The target is the bacterial thiamine biosynthesis protein ThiS.

Target sequence: MRVIVNGEQREVSAASVDALLAELDYEGSHFAIALNYDVVPKSRWAETRLKAGDEIEIITPRQGG

Starting nanobody, numbered sequentially along the chain rather than by an antibody scheme: QVQLQESGGGLVQPGGSLRLSCAASGDVDSIEVIGWYRQSPGKQRELVATILLGPGLDHVYSVKGRFTISRENAKNAWYLQMNSLKPEDTGVYYCHALDNDDEQSWGQGTQVTVSS

In silico complex, binder last:
């Protein structure tokens, strides 16, 4: 499905937020995730389903842009 | 438990600026994520900016370039700087916190009205 990740369109196979993080090689759990302008708590990553056109912002412990 | 209190809302003309403050108290060392949300009349509450708190550096995300989230020098307060305000920015602005156990806290909200 096509989704928007950090402002860029991507083709992904993941159906949930936790699966998306694994598909994109994010390790650990120190991220903030916003789905369609709403922060998704960590306990809900596995149950939060994705659909085509979803906007996902992955906020990571990185300097700058 | 974390308590949040917003301030700085008010009436402003289009093109103006406001700076909102969010002050946290209670178990503040457990906070992982601070967010600013807004709820416009008849619409769902939506994220406008968020900050992921370290252990090292903080990491910010703002939905609109006109809005900037930052940490006050004190550990327990955050700002939302809103520039070039438009009537569509009218709404109630809420501070939101997630702690490291996914417990959520919301402030009471502060009204922002952008009108001539």
């Amino acid at each position: 499905m096509r989704v928007i990740v950090n402002g860029e369109q991507r083709e992904v196979s993941a159906a949930s937020v936790d699966a998306l993080l694994a598909e994109l090689d994010y390790e650990g759990s120190h991220f903030a995730i916003a789905l369609n302008y709403d922060v998704v708590p960590k306990s809900r990553w596995a149950e939060t389903r994705l659909k085509a056109g979803d906007e996902i912002e992955i906020i990571t412990p990185r300097q700058g842009g | 438990q974390v308590q949040l209190q917003e301030s700085g809302g008010g009436l402003v003309q289009p093109g103006g600026s406001l700076r909102l403050s969010c002050a946290a108290s209670g178990d503040v060392d457990s906070i992982e994520v601070i967010g600013w949300y807004r709820q416009s009349p008849g619409k769902q509450r939506e994220l406008v900016a968020t900050i992921l708190l370290g252990p090292g550096l903080d990491h910010v995300y703002s939905v609109k370039g006109r809005f900037t989230i930052s940490r006050e020098n004190a550990k327990n307060a955050w700002y939302l700087q809103m520039n070039s305000l438009k009537p569509e920015d009218t709404g109630v602005y809420y501070c939101h916190a997630l702690d490291n156990d996914d417990e959520q806290s919301w402030g009471q909200g502060t009204q922002v009205t952008v009108s001539s």

All structures and effects on binding described here are computed predictions, not laboratory measurements.

## Trial 1: P55Y + L57V + H59F

These CDR2 swaps leave predicted affinity about level, and the starting design stays. The binder's Y55 lies against target H30 and P61, where proline only grazed H30. However, F59 cannot make histidine's hydrogen bonds to the backbone of target T60 and R62, and touches only P61. Binder position 57 has no lasting contact either way. Gain and loss may cancel.

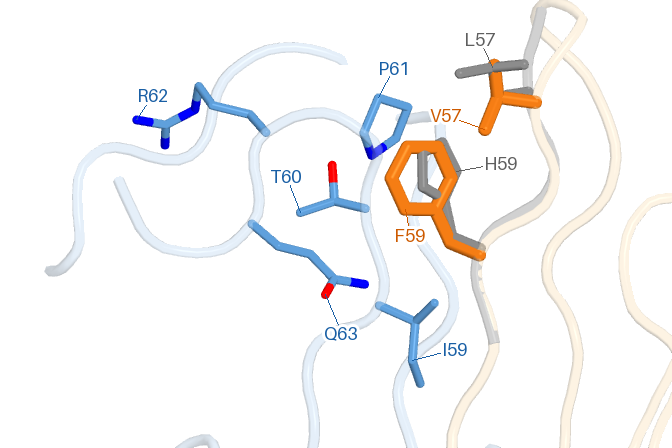
H59F and L57V near target I59 to Q63, with old side chains gray, new ones orange and target residues blue. Dashes in these pictures mark polar contacts in a single prediction; the text follows the consensus of the predictions, so the two can differ.

## Trial 2: L52R

Predicted affinity falls sharply with L52R. The binder's L52, in CDR2, rests on target H30, F31, A32 and I59, while the arginine variant has no reliable docking position. This largely nonpolar patch probably cannot accommodate a long, charged side chain, which is costly to strip of water.

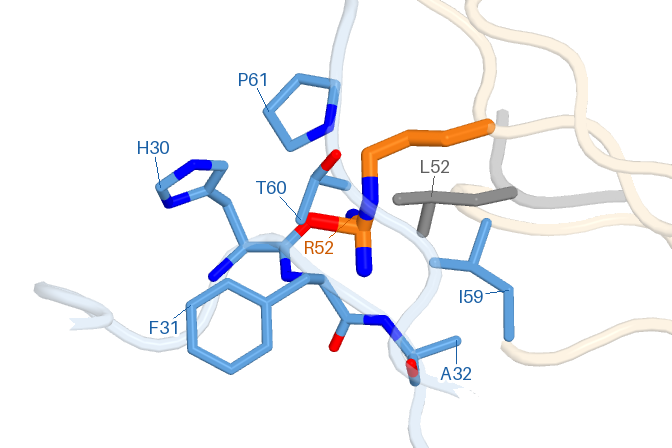
L52R with target H30, F31, A32 and I59 to P61.

## Trial 3: E32D

The calculation is essentially indifferent to this CDR1 swap, so it is not kept. The binder's E32 forms a salt bridge with target K42, whereas the shorter aspartate hydrogen-bonds to target H30. Either the new bond compensates or the salt bridge contributes little, as is common for charge pairs exposed to water.

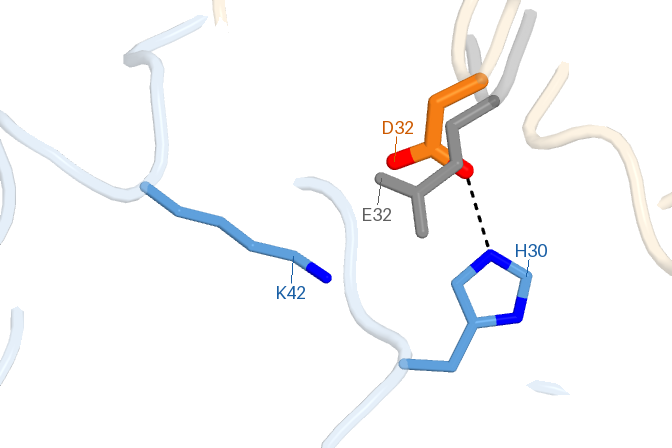
E32D with target H30 and K42.

## Trial 4: T50L

With T50L, predicted affinity rises, and the variant becomes the best design so far. Threonine at this CDR2 position touches only target I59, while leucine reaches both I59 and A32. These are nonpolar residues on the target's strands, and a longer hydrocarbon side chain with no hydroxyl to satisfy probably covers them better.

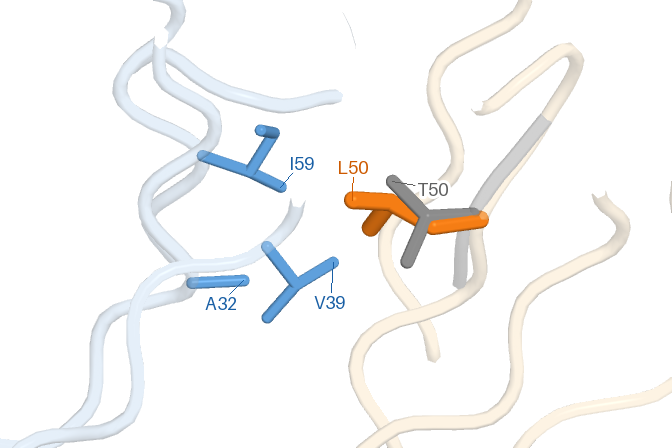
T50L with target A32, V39 and I59.

## Trial 5: E32M + L52I + D102N

This combination is strongly disfavored by the calculation, and no dependable complex emerges. In the best design so far, binder E32 leans on target H30 and binder L52 covers the patch around target A32. The binder's D102, in CDR3, sits against target P41 to S43, hydrogen-bonding to the backbone of K42 and S43 and to S43 itself. All three sites change together, so the loss cannot be assigned to one.

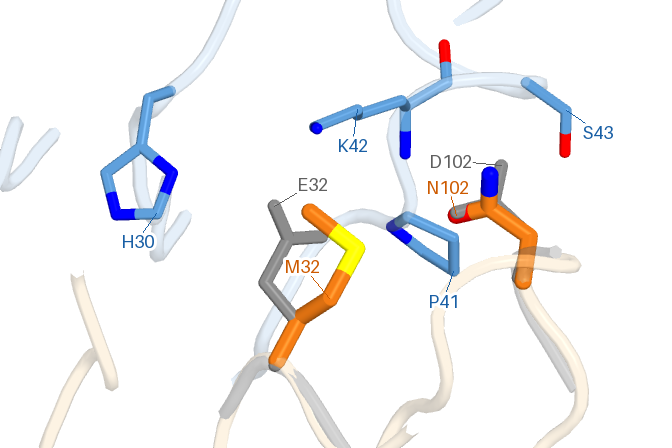
D102N and E32M, overlaid on the earlier design's pose, with target H30 and P41 to S43.

## Trial 6: D102L

D102L alone brings a steep fall in predicted affinity and leaves the binder's placement uncertain. Target K42 and S43 begin a helix, where backbone NH groups typically need an outside partner. The binder's aspartate can supply oxygen atoms for them. Leucine is similar in size but cannot accept hydrogen bonds, which likely explains the loss.

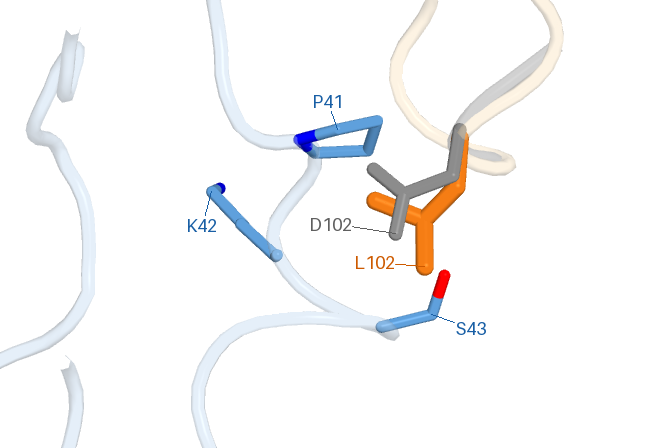
D102L, overlaid on the earlier design's pose, with target P41 to S43.

## Trial 7: E32K + L50F + H59F

Predicted affinity drops far below that of the best design so far, with no trustworthy binding geometry. The swaps reverse a charge beside target H30, put a bulky ring where binder L50 meets target A32 and I59, and replace a histidine now resting on target T60 and P61. Crowding at binder position 50 is plausible but untested alone. H59F also appeared in the neutral first trial, making it a weaker suspect.

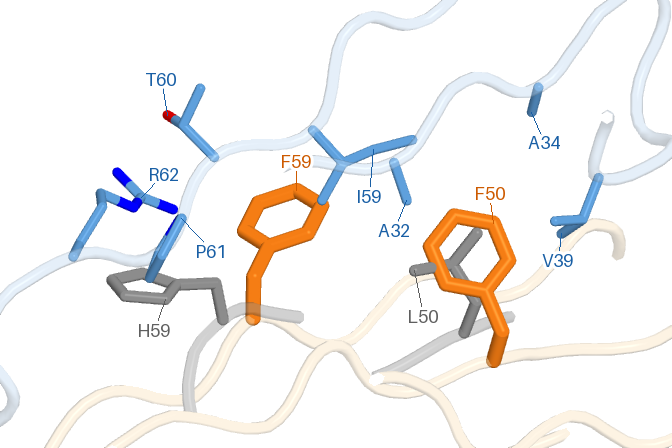
H59F and L50F with target A32, A34, V39 and I59 to R62.

## Trial 8: L50E

The calculation heavily disfavors L50E and cannot settle on a complex. Glutamate puts a negative charge where the binder's leucine lay against target A32 and I59, neither of which can pair with it. Together with the gain from T50L, this suggests that the site rewards nonpolar coverage.

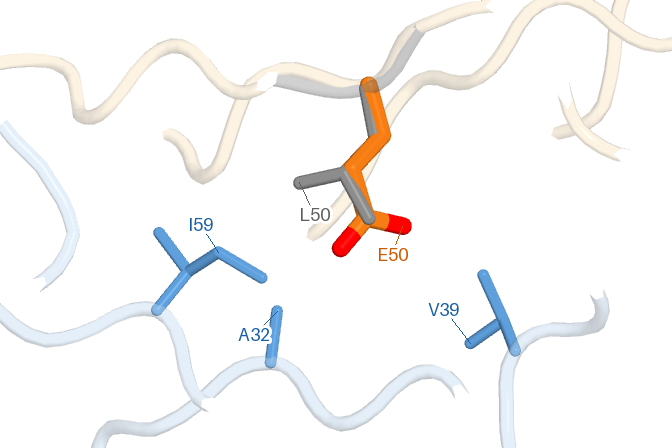
L50E, overlaid on the earlier design's pose, with target A32, V39 and I59.

## Trial 9: H59S

H59S is favored by the calculation and joins L50 in the best design so far. The binder's H59 was resting on target T60 and P61 without the hydrogen bonds it had at the start. Serine restores those bonds to the backbone of target T60 and R62, and also lies against R62. Nearby, binder L52 gains contact with target P61 and binder L57 with target R62. The small side chain seems to let CDR2 and this target loop settle closer together.

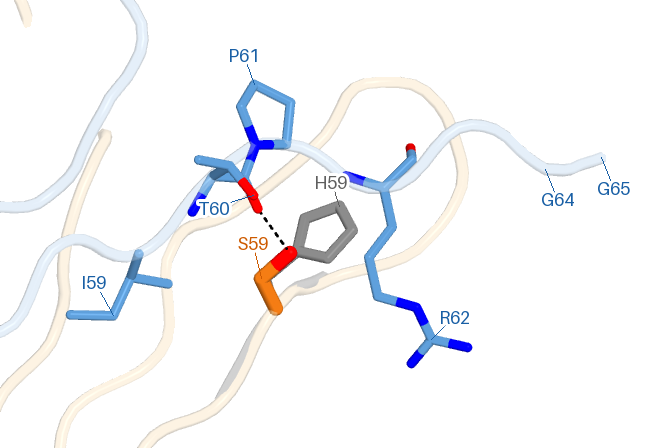
H59S with target I59 to R62, G64 and G65.

## Trial 10: L53K + L57Y + S59Y

These three swaps send predicted affinity sharply down. The binder's K53 keeps the backbone hydrogen bond to target H30. Its Y57, however, only brushes target P61, where leucine lay along R62 and G64, and its Y59 trades serine's hydrogen bonds for contact with P61. Binder L52 also loses target I59, T60 and P61. The two large rings may hold the target loop away, though neither is tested alone.

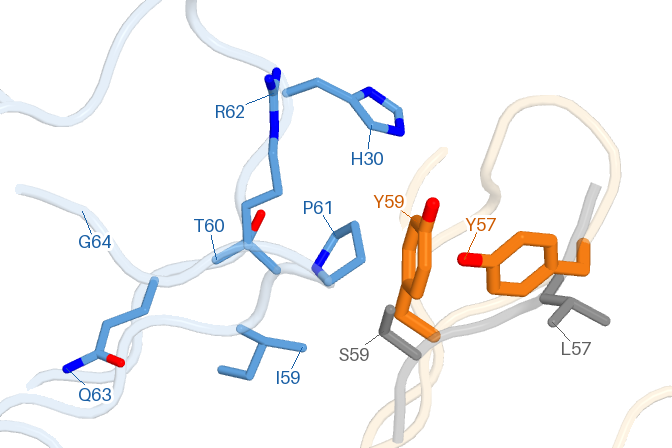
S59Y and L57Y with target H30 and I59 to G64.

## Trial 11: L53P + S59H + L98F

Predicted affinity falls by a wide margin. The binder's P53 preserves the backbone bond to target H30, and F98 in CDR3 adds target V39 to leucine's contact with P41. But H59 touches only target P61, giving up serine's hydrogen bonds, and the contacts that binder L52 and L57 gained in trial 9 disappear. Undoing that favored swap probably explains part of the fall, and the other two swaps may add to it.

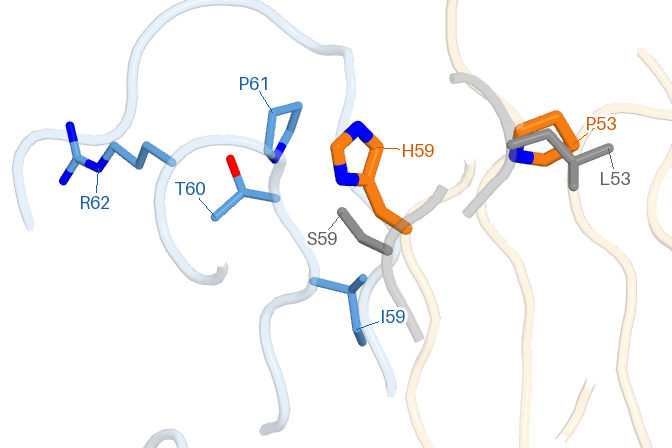
S59H and L53P with target I59 to R62.

## Trial 12: L52P

L52P is strongly disfavored by the calculation. Proline still reaches target A32, I59 and P61, but loses H30, F31 and T60. Binder L53 no longer bonds to target H30, binder S59 loses its bond to target T60, and binder L57 leaves target R62. A new contact between binder L50 and target V39 does not compensate. Proline's short, rigid ring probably both covers less surface and reshapes CDR2.

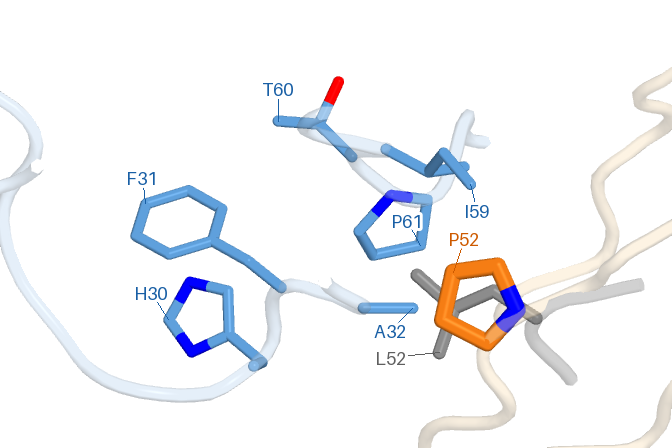
L52P with target H30, F31, A32 and I59 to P61.

## Trial 13: E32Q

Predicted affinity hardly moves with E32Q, and glutamate stays. The binder's E32 now only skims target H30, while glutamine lies against it and adds a hydrogen bond. As with E32D, that bond brings no clear reward, perhaps because water is an equally good partner here.

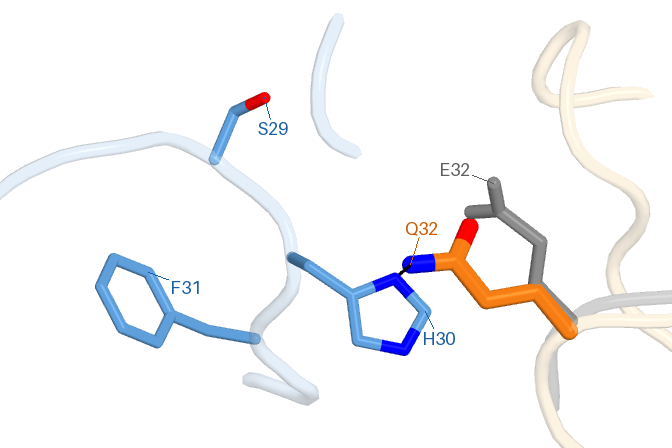
E32Q with target S29, H30 and F31.

## Trial 14: L50I + D58Y + D102Y

A large fall in predicted affinity follows, and the model finds no convincing way to dock the binder. The swaps alter the branching of binder L50 over target A32 and I59, replace binder D58, whose backbone bonds to target R62, and put a large ring at the helix start formed by target K42 and S43. Given D102L, the tyrosine at binder position 102 is a reasonable suspect, but the effects are not separated.

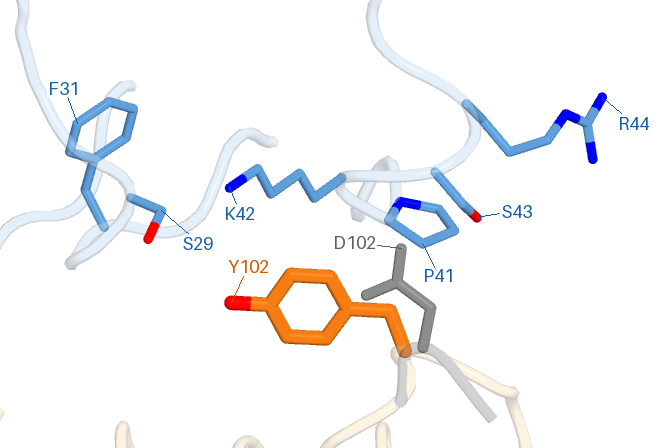
D102Y with target S29, F31 and P41 to R44.

## Trial 15: L52V

Predicted affinity falls with L52V, though less than with arginine or proline. Of leucine's partners, valine keeps only target I59 and P61. Binder L50 loses target A32 and binder L53 loses its bond to target H30, while binder S59 picks up target P61. Being nonpolar is apparently not enough: leucine's length seems necessary to span both sides of the patch.

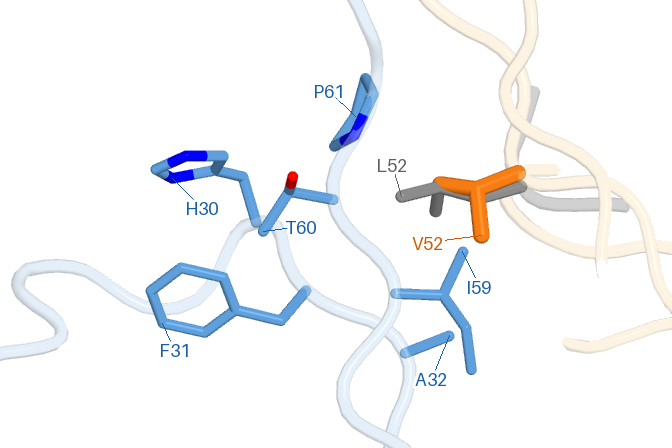
L52V with target H30, F31, A32 and I59 to P61.

## Trial 16: L50I + L52V + D102S

The calculation disfavors this set by a large margin and gives no reliable pose. Both binder leucines over target A32 and I59 become residues that branch next to the backbone, and the aspartate facing target K42 and S43 becomes serine. L52V alone cost less, so at least one other swap probably contributes, but this trial cannot say which.

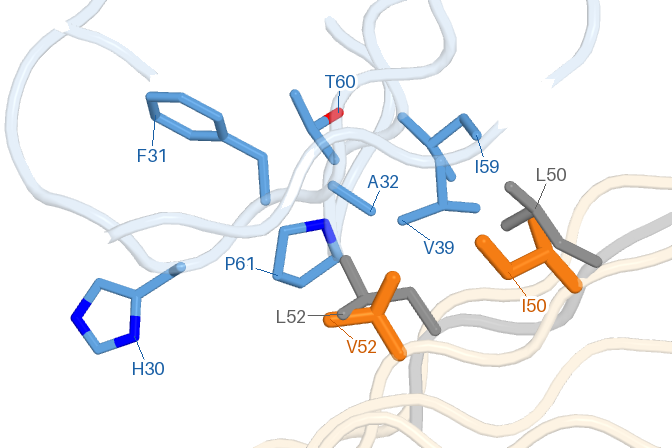
L52V and L50I with target H30 to A32, V39 and I59 to P61.

## Trial 17: L57Q

L57Q makes no real difference to predicted affinity, so leucine remains. The binder's L57 touches target R62 and G64, and glutamine keeps only R62. The contact with G64 appears dispensable, and this position seems to accept a polar side chain as readily as a nonpolar one.

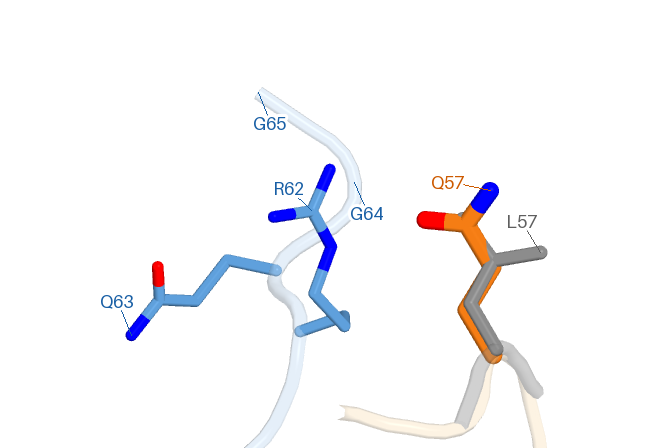
L57Q with target R62 to G65.

## Trial 18: V33I + I34L + D102S

Predicted affinity rises, and all three swaps enter the best design so far. In CDR1, binder I33 rests on target A32 as valine did, and position 34 has no persistent target contact before or after. Binder S102 keeps aspartate's hydrogen bonds to target K42 and S43, though it stops touching P41 and lying against K42. A small hydroxyl can apparently serve this helix start without a charge, which makes D102S a less likely cause of the fall in trial 16. The contacts do not explain the gain, and no single swap can be credited.

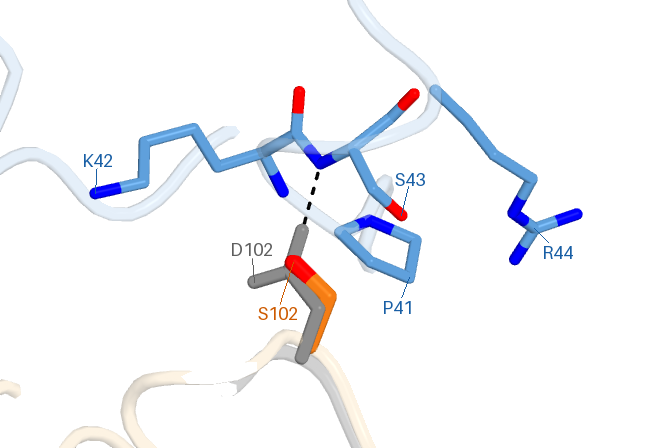
D102S with target P41 to R44.

## What the target wants

The best design overall carries V33I + I34L + T50L + H59S + D102S. Its modelled interface is confident, and its predicted affinity is far above that of the starting design.

Final sequence: QVQLQESGGGLVQPGGSLRLSCAASGDVDSIEILGWYRQSPGKQRELVALILLGPGLDSVYSVKGRFTISRENAKNAWYLQMNSLKPEDTGVYYCHALDNDSEQSWGQGTQVTVSS

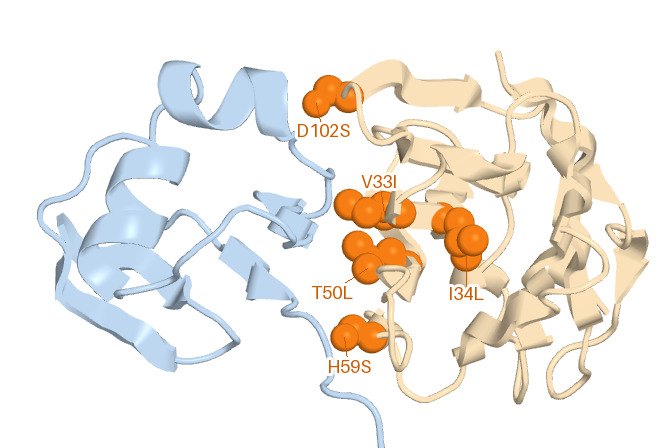
The final complex, with the target pale blue, the binder pale orange and side chains that differ from the start as orange spheres.

The predictions favor nonpolar side chains of the right reach over target A32 and I59. Leucine does best among those tried at binder positions 50 and 52, with I33 alongside. Avoid charge at either leucine, and avoid valine or proline at 52, which must stretch from target H30 to P61.

On either side of this patch, the calculation favors small hydrogen-bonding residues facing the target's backbone. Serine at binder position 59 suits target T60 and R62, and no variant with a ring there improves the prediction. Serine or aspartate at binder position 102 suits target K42 and S43, where leucine is strongly disfavored.

Binder positions 32 and 57 are more forgiving, and the polar swaps tried singly there change little. The framework also carries part of the modelled interface: binder Y37, E46, L47 and V63 meet target Y37 to V39, and binder Y61 lies on target E57 and I59. These positions are never varied, so their preferences remain untested.